Scientist: The target is 7,8-dihydroneopterin aldolase from the Bacteroidota/Chlorobiota group.

Target sequence: MKKSLTKLTIKNLEFYAFHGVKDEEKKLGGRYQMDLELYYDSTNAIANDKLSSALNFEDILYTIAGELSQKNFNLIETLAHQILSVVADNYPILSKAIVRIRKFNIPFKGILDYIETEQYFERD

Starting nanobody, numbered sequentially along the chain: QVQLVETGGGLVQAGGSLRLSCAASGRLFGILDVAWFRQAPGTEREFVALINLRGKTNYADSVKGRFVISRDNDKNMAYLQMNSLKSEDTAIYYCGAVLHLGPRPLYRPEQYAYWGQGTQVTVSS

Predicted complex (target, then binder):
């Protein structure tokens, strides 16, 4: 008996936001990218061929967008943490999730292209 | 990819009304902020109205009380009802959209990722 763990990946999701500590970042905002990797047990879905066991990525994006539409953060690490919290709270079927946030409009022009944070959770 | 198409422009007499529509392709329209901008000859593209994913609206002072933005996520449509039109409202009107994670309204055209080709509105005496 082998347990099957299904991975749903949302990759290179582009968004605009006003995260950061510098006045220019807060006034101008910037461009961001997100990767989201979501892991869940697909055993029941496979055994019963049931669509109700599948994660709907549009639902997930709706949930993230709705919950974060009223918040700004100073650090991309805080944004990443909040996205994980929203996903963990709203999708208890998930055993693990990984988020990566890339911030492109940084105050070190000409030195680097973006900064990235990666965070994850596992249940248990 | 999101594709946007504006319709409903045309010639109208001052004091009249027009309703612009913005049709979107794709399944994620409902999570996008949607805005109307306009551009008259010799000017920069200027903000007119926006509506976020929760239905909250913001308007430029020059159109407040005369224009109403709305959206219908089931039909992937946004609308701009323009009443009491003035000659100063003559412009090409553009629909823009972007995925936005935050509460601050997006008033600048460079903040929007997807654009239609525009529809002409001409207000005559």
């Amino acid at each position: 008996m082998k347990k099957s763990l299904t991975k749903l990946t949302i990759k290179n999701l582009e968004f605009y936001a006003f995260h950061g500590v510098k006045d220019e970042e807060k006034k101008l905002g910037g461009r961001y990218q997100m990767d989201l990797e979501l892991y869940y047990d697909s055993t029941n879905a496979i055994a019963n061929d049931k669509l109700s066991s599948a994660l709907n990525f549009e639902d997930i994006l709706y949930t993230i967008a709705g919950e974060l539409s009223q918040k700004n953060f100073n650090l991309i690490e805080t944004l990443a943490h909040q996205i994980l919290s929203v996903v963990a709270d709203n999708y208890p079927i998930l055993s693990k999730a990984i988020v990566r946030i890339r911030k492109f409009n940084i105050p070190f022009k000409g030195i680097l292209d973006y900064i990235e944070t990666e965070q994850y959770f596992e249940r248990d | 990819q999101v594709q946007l198409v504006e319709t409903g422009g045309g010639l109208v007499q001052a004091g009249g009304s027009l309703r612009l529509s913005c049709a979107a392709s794709g399944r994620l329209f409902g999570i996008l902020d949607v805005a109307w901008f306009r551009q008259a000859p010799g000017t920069e593209r200027e903000f007119v109205a926006l509506i976020n994913l929760r239905g909250k609206t913001n308007y430029a002072d020059s159109v407040k009380g005369r224009f109403v933005i709305s959206r219908d996520n089931d039909k992937n449509m946004a609308y701009l009802q323009m009443n009491s039109l003035k000659s100063e409202d003559t412009a090409i009107y553009y629909c823009g959209a972007v995925l936005h994670l935050g509460p601050r309204p997006l008033y600048r055209p460079e903040q929007y990722a997807y654009w239609g080709q525009g529809t002409q509105v001409t207000v005559s005496s």

Colleague: Every structure and binding outcome here is computed from a model of the interface, not measured.

Scientist: What happens when the binder's CDR1 takes the replacement Ile31 to Phe?

Colleague: Predicted affinity falls sharply. Ile31 rests against Tyr62 and Ala65 on a target helix, whereas the Phe variant cannot be placed reliably. The larger ring may be hard to accommodate in this design. The start remains the running best.

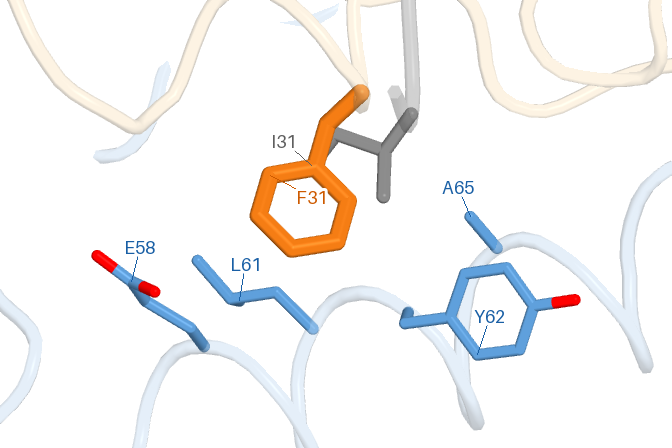
Ile31 to Phe near target Glu58, Leu61, Tyr62 and Ala65, with the old side chain gray, the new one orange and target residues blue. The close-ups each come from a single predicted structure, whose polar contacts are dashed; the text follows the consensus of the predictions, so the two can differ.

Scientist: What about Gly102 to Gln, in CDR3?

Colleague: That is a large predicted loss. Gly102 makes a backbone hydrogen bond with target Leu68. Gln gives this up, touching Ala17 and bonding to Asn72 and the backbones of Phe18 and Lys71. Binder Leu28, Leu53 and Arg54 also lose contacts with the helix. A side chain here seems to disturb the wider fit, so Gly stays.

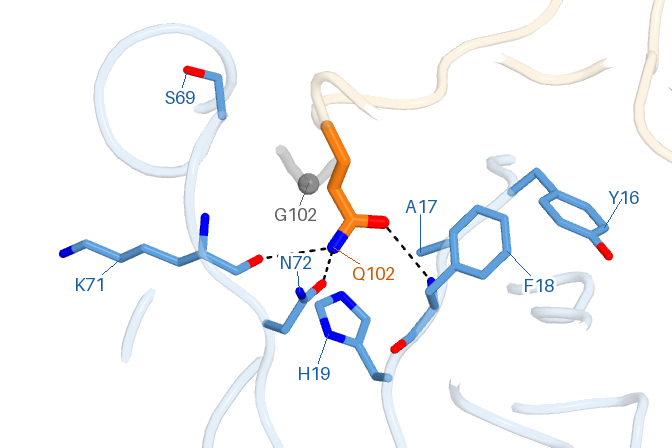
Gly102 to Gln among target Ala17, Phe18, Lys71 and Asn72.

Scientist: Suppose Ile31 to Phe comes with His100 to Gln and Arg104 to Gly in CDR3.

Colleague: This candidate is expected to be a stronger binder, and becomes the running best. Phe31 lies against target Leu61 and Tyr62. Gln100, like His, only grazes Tyr16 and Phe18, while Gly104 gives up Arg's contact with Phe18 and bond to the Lys26 backbone. Binder Leu101 gains contact with Ile64 and a backbone hydrogen bond to His19. Perhaps the altered CDR3 settles in a way that accommodates Phe31, but no single replacement can take the credit.

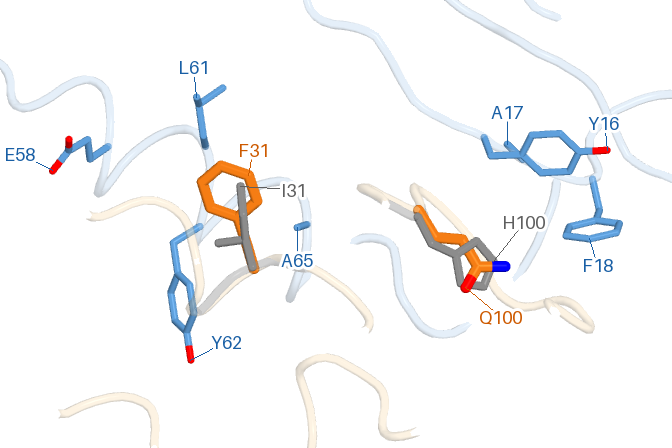
Ile31 to Phe and His100 to Gln, with target Tyr16, Phe18, Leu61 and Tyr62.

Scientist: From there, what do Gln100 to Tyr and Gln111 to Ile do in CDR3?

Colleague: Predicted binding is much weaker, so both are dropped. Tyr100 spreads over target Tyr16, Ala17 and Phe18, and Ile111 touches Tyr16 as Gln does. However, binder Leu101 loses its new contacts with His19 and Ile64, and Arg27 leaves target Glu58. The added surface may come at the expense of the loop's seating.

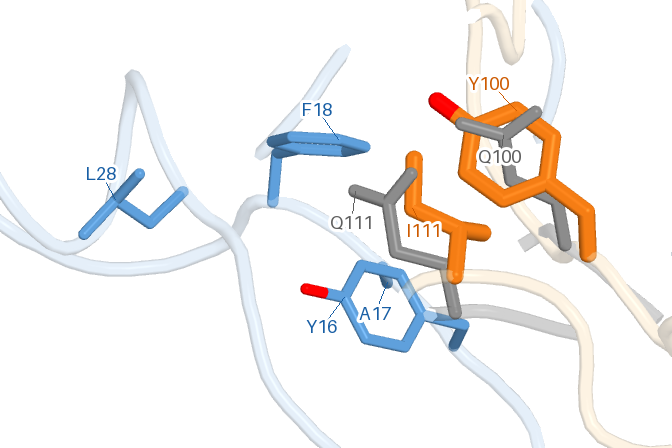
Gln100 to Tyr and Gln111 to Ile beside target Tyr16, Ala17 and Phe18.

Scientist: And Gly30 to Ser, in CDR1?

Colleague: It is predicted to be beneficial and is carried forward. Gly hardly reaches target Tyr62, whereas Ser sits against it, and binder Pro103 gains contact with Ser69. A small side chain plausibly fills spare room by the ring and steadies CDR1.

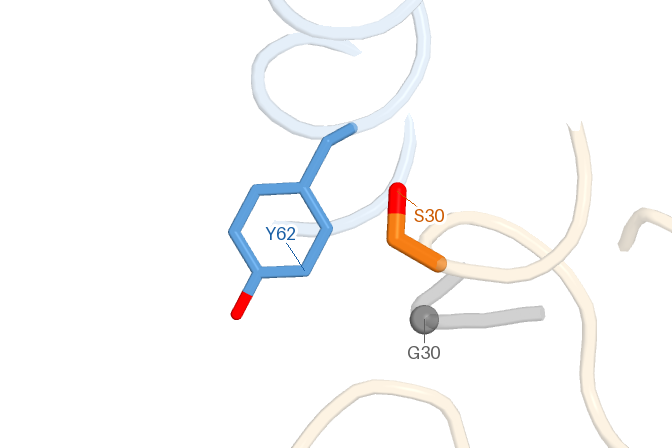
Gly30 to Ser next to target Tyr62.

Scientist: How does a candidate with Arg27 to Phe, Leu99 to Thr and Gly102 to Arg fare?

Colleague: It is expected to be a far weaker binder, and the running best stands. No dependable binding arrangement emerges. It removes Arg27's salt bridge to target Glu58, shortens the hydrophobic side chain covering Leu13 and Phe15, and puts bulk where Gly102 meets Leu68. Any of these could contribute.

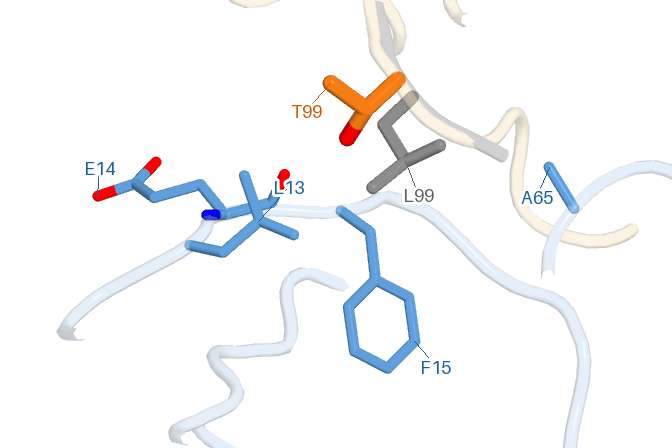
Leu99 to Thr near target Leu13 and Phe15, with the variant laid onto the earlier design's pose.

Scientist: What about Phe31 to Ser, Pro103 to Asn and Gly104 to Trp?

Colleague: Predicted affinity falls, and none is kept. Ser31 touches target Leu61 but loses Phe's reach to Glu58 and Tyr62. Pro103 lies along the target loop and bonds through its backbone to Asn72, while Asn bonds to Ser69 and Gln70 instead. Trp104 adds contact with Phe18 and Gln70, but the binder shifts and its Arg54 leaves Gly66 for Tyr62. The new contacts apparently fail to repay those lost.

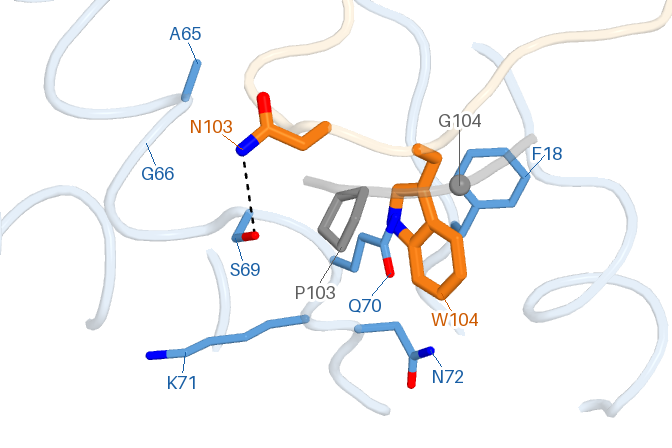
Pro103 to Asn and Gly104 to Trp near target Phe18, Ser69, Gln70 and Asn72, with the old binder laid onto the new pose.

Scientist: And Phe31 to Leu alone?

Colleague: That is predicted to be neutral, so Phe stays. Leu loses contact with target Glu58 but still covers Leu61 and Tyr62. This suggests that hydrophobic coverage of the patch matters more than an aromatic ring.

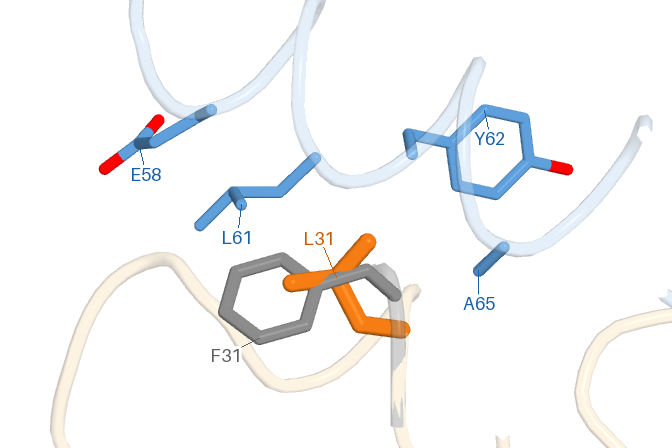
Phe31 to Leu against target Glu58, Leu61 and Tyr62.

Scientist: What comes of Arg27 to Tyr together with Arg54 to Asn in CDR2?

Colleague: Predicted binding is about the same, leaving the running best in place. Tyr27 forfeits the salt bridge and only brushes target Glu58. Asn54 loses Arg's hydrogen bond to the Gly66 backbone and merely skims Tyr62 and Ser69. Binder Ser30 now hydrogen-bonds to Glu58, which may compensate. Neither arginine looks indispensable.

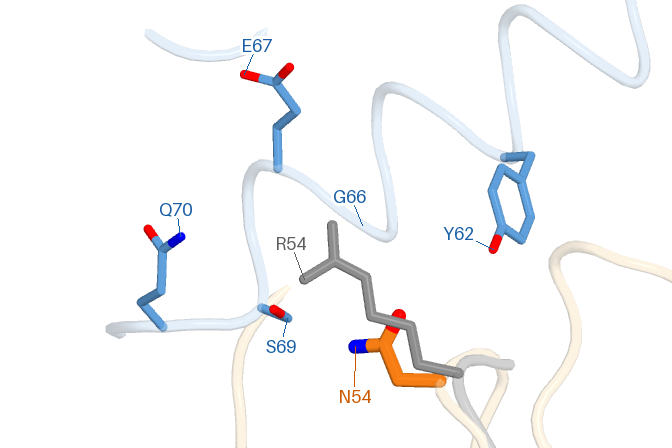
Arg54 to Asn near target Tyr62, Gly66 and Ser69.

Scientist: What does Leu106 to Phe do in CDR3?

Colleague: It is predicted to be strongly deleterious, so Leu stays. Leu lightly touches target Tyr16 and Phe18, and Phe lies against both more fully. Binder Phe31 loses contact with Glu58, but these contacts do not readily explain so large a drop.

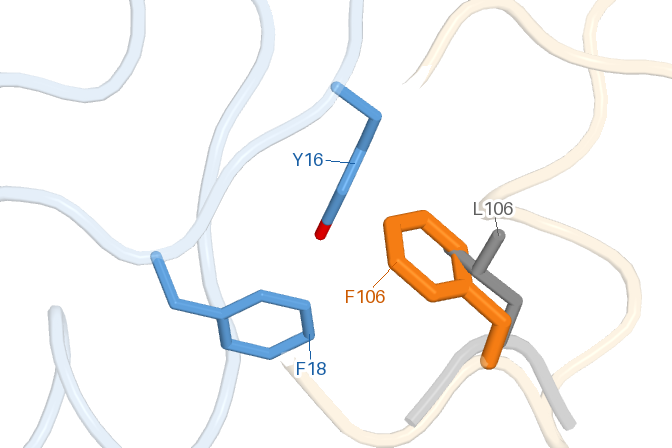
Leu106 to Phe beside target Tyr16 and Phe18.

Scientist: How about Gly102 to Asp with Leu106 to Gln?

Colleague: The pair brings a large predicted loss and is discarded. The complex is too uncertain to read new contacts from. Asp puts a charge where Gly approaches the backbone of target Leu68, and Gln makes the residue beside Tyr16 and Phe18 polar. Either could be costly.

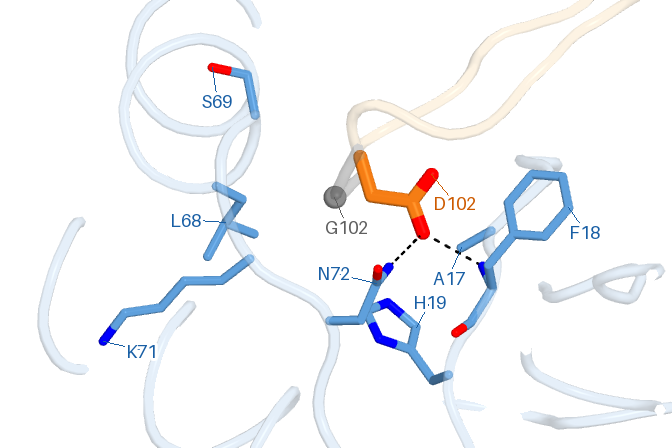
Gly102 to Asp near target His19, Leu68 and Asn72.

Scientist: And Arg27 to Phe, Gly102 to Thr and Gln111 to Ser?

Colleague: Predicted affinity drops steeply, and the running best holds. This candidate has no trustworthy placement either. Phe cannot form Arg27's salt bridge with target Glu58, and Ser has less reach toward Tyr16 than Gln111. Branched Thr may crowd the approach to Leu68, consistent with the other replacements of Gly102, though it is not isolated here.

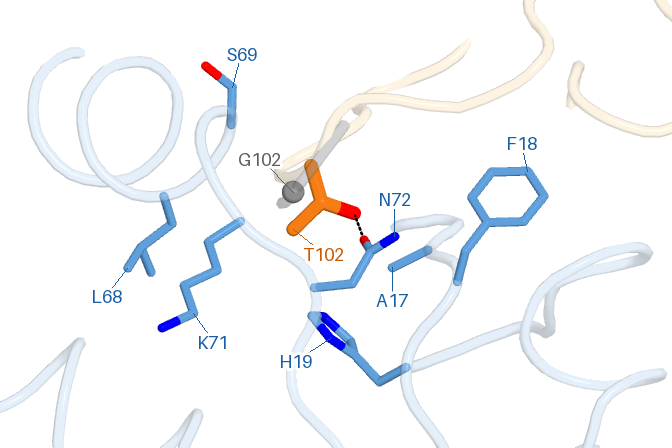
Gly102 to Thr near target Phe18, Leu68 and Asn72.

Scientist: What happens with Arg54 to Lys and Pro103 to Thr?

Colleague: Predicted binding is stronger, making this the running best. Lys54 still touches target Gly66, without Arg's hydrogen bond. Thr103 has fewer contacts than Pro but stays against Gln70 and Lys71 and keeps the backbone bond to Asn72. Binder Leu101 loses its backbone bond with Tyr16 yet reaches Met34, while Leu53 meets Gly66 and Gln100 meets Phe18. The pair may let the loops settle more snugly, though their separate effects are unknown.

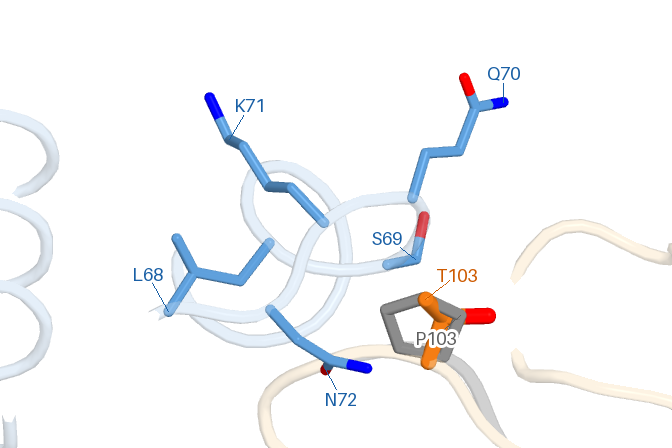
Pro103 to Thr alongside target Gln70, Lys71 and Asn72.

Scientist: On that design, what about Leu106 to Ala?

Colleague: It is expected to be a weaker binder, so Leu is retained. Leu now rests on target Phe18, which Ala scarcely reaches. Binder Thr103 gains a bond to the Ser69 backbone, but Gly102 loses its bond with Leu68. Given the result with Phe, this position seems to suit a medium-sized aliphatic side chain.

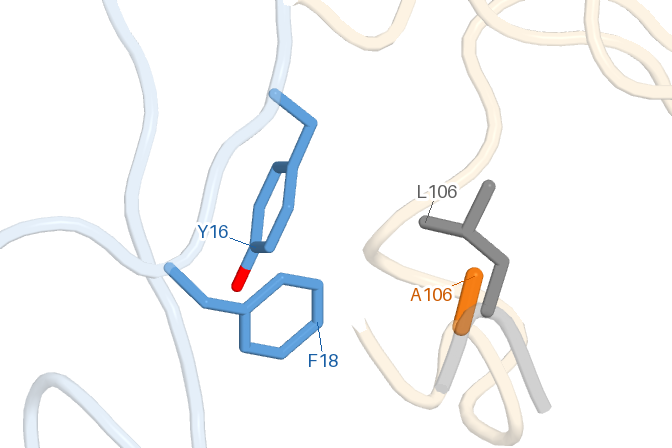
Leu106 to Ala near target Tyr16 and Phe18.

Scientist: And Leu99 to Arg, Gln100 to Val and Gly102 to Gln?

Colleague: Predicted binding is far weaker, so none is adopted. The model finds no convincing complex. Arg brings charge to the hydrophobic patch at target Leu13 and Phe15, and Val alters the residue touching Phe18. Gln102 is already a large predicted loss alone in the starting design, so the other replacements cannot be judged separately.

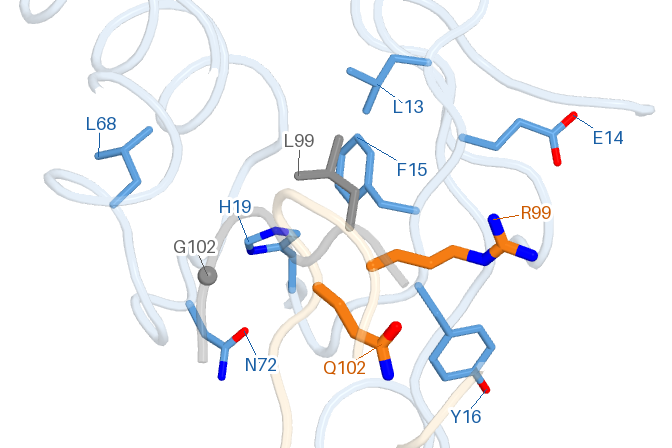
Leu99 to Arg and Gly102 to Gln, with target Leu13, Phe15, Tyr16 and Leu68.

Scientist: Which design comes out best overall?

Colleague: The one carrying Gly30 to Ser, Ile31 to Phe, Arg54 to Lys, His100 to Gln, Pro103 to Thr and Arg104 to Gly. Its interface is modelled with confidence, and its predicted binding is far stronger than the start's.

Its sequence is: QVQLVETGGGLVQAGGSLRLSCAASGRLFSFLDVAWFRQAPGTEREFVALINLKGKTNYADSVKGRFVISRDNDKNMAYLQMNSLKSEDTAIYYCGAVLQLGTGPLYRPEQYAYWGQGTQVTVSS

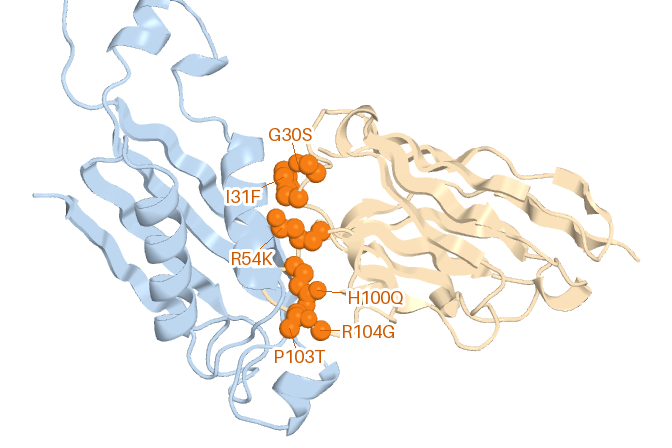
The whole final complex, with the target pale blue, the binder pale orange and side chains that differ from the start as orange spheres.

Scientist: So what does this target want from a binder?

Colleague: The predictions favor a CDR3 that combines hydrophobic side chains with backbone hydrogen bonds. Binder Leu99 covers target Leu13 and Phe15 and pairs with the Tyr16 backbone. Leu101 nestles among Phe15, Met34, Ile64 and Ala65 and bonds to His19. Gly102 bonds to Leu68, Thr103 to Asn72, and medium-sized Leu106 rests on Phe18.

Along the target helix, they favor a small polar Ser at binder position 30, which ends up bonding to Glu58. Position 31 suits Phe or Leu over Leu61 and Tyr62, though Phe is favored only once CDR3 has changed. Binder Leu53 covers Tyr62, Ala65 and Gly66, while positions 27 and 54 appear more tolerant.

They argue against every side chain tried at binder position 102, against Phe or Ala at 106 and, less certainly, against polar or charged residues at 99. Extra local contacts are no reason to expect a gain, especially when they loosen the rest of the interface.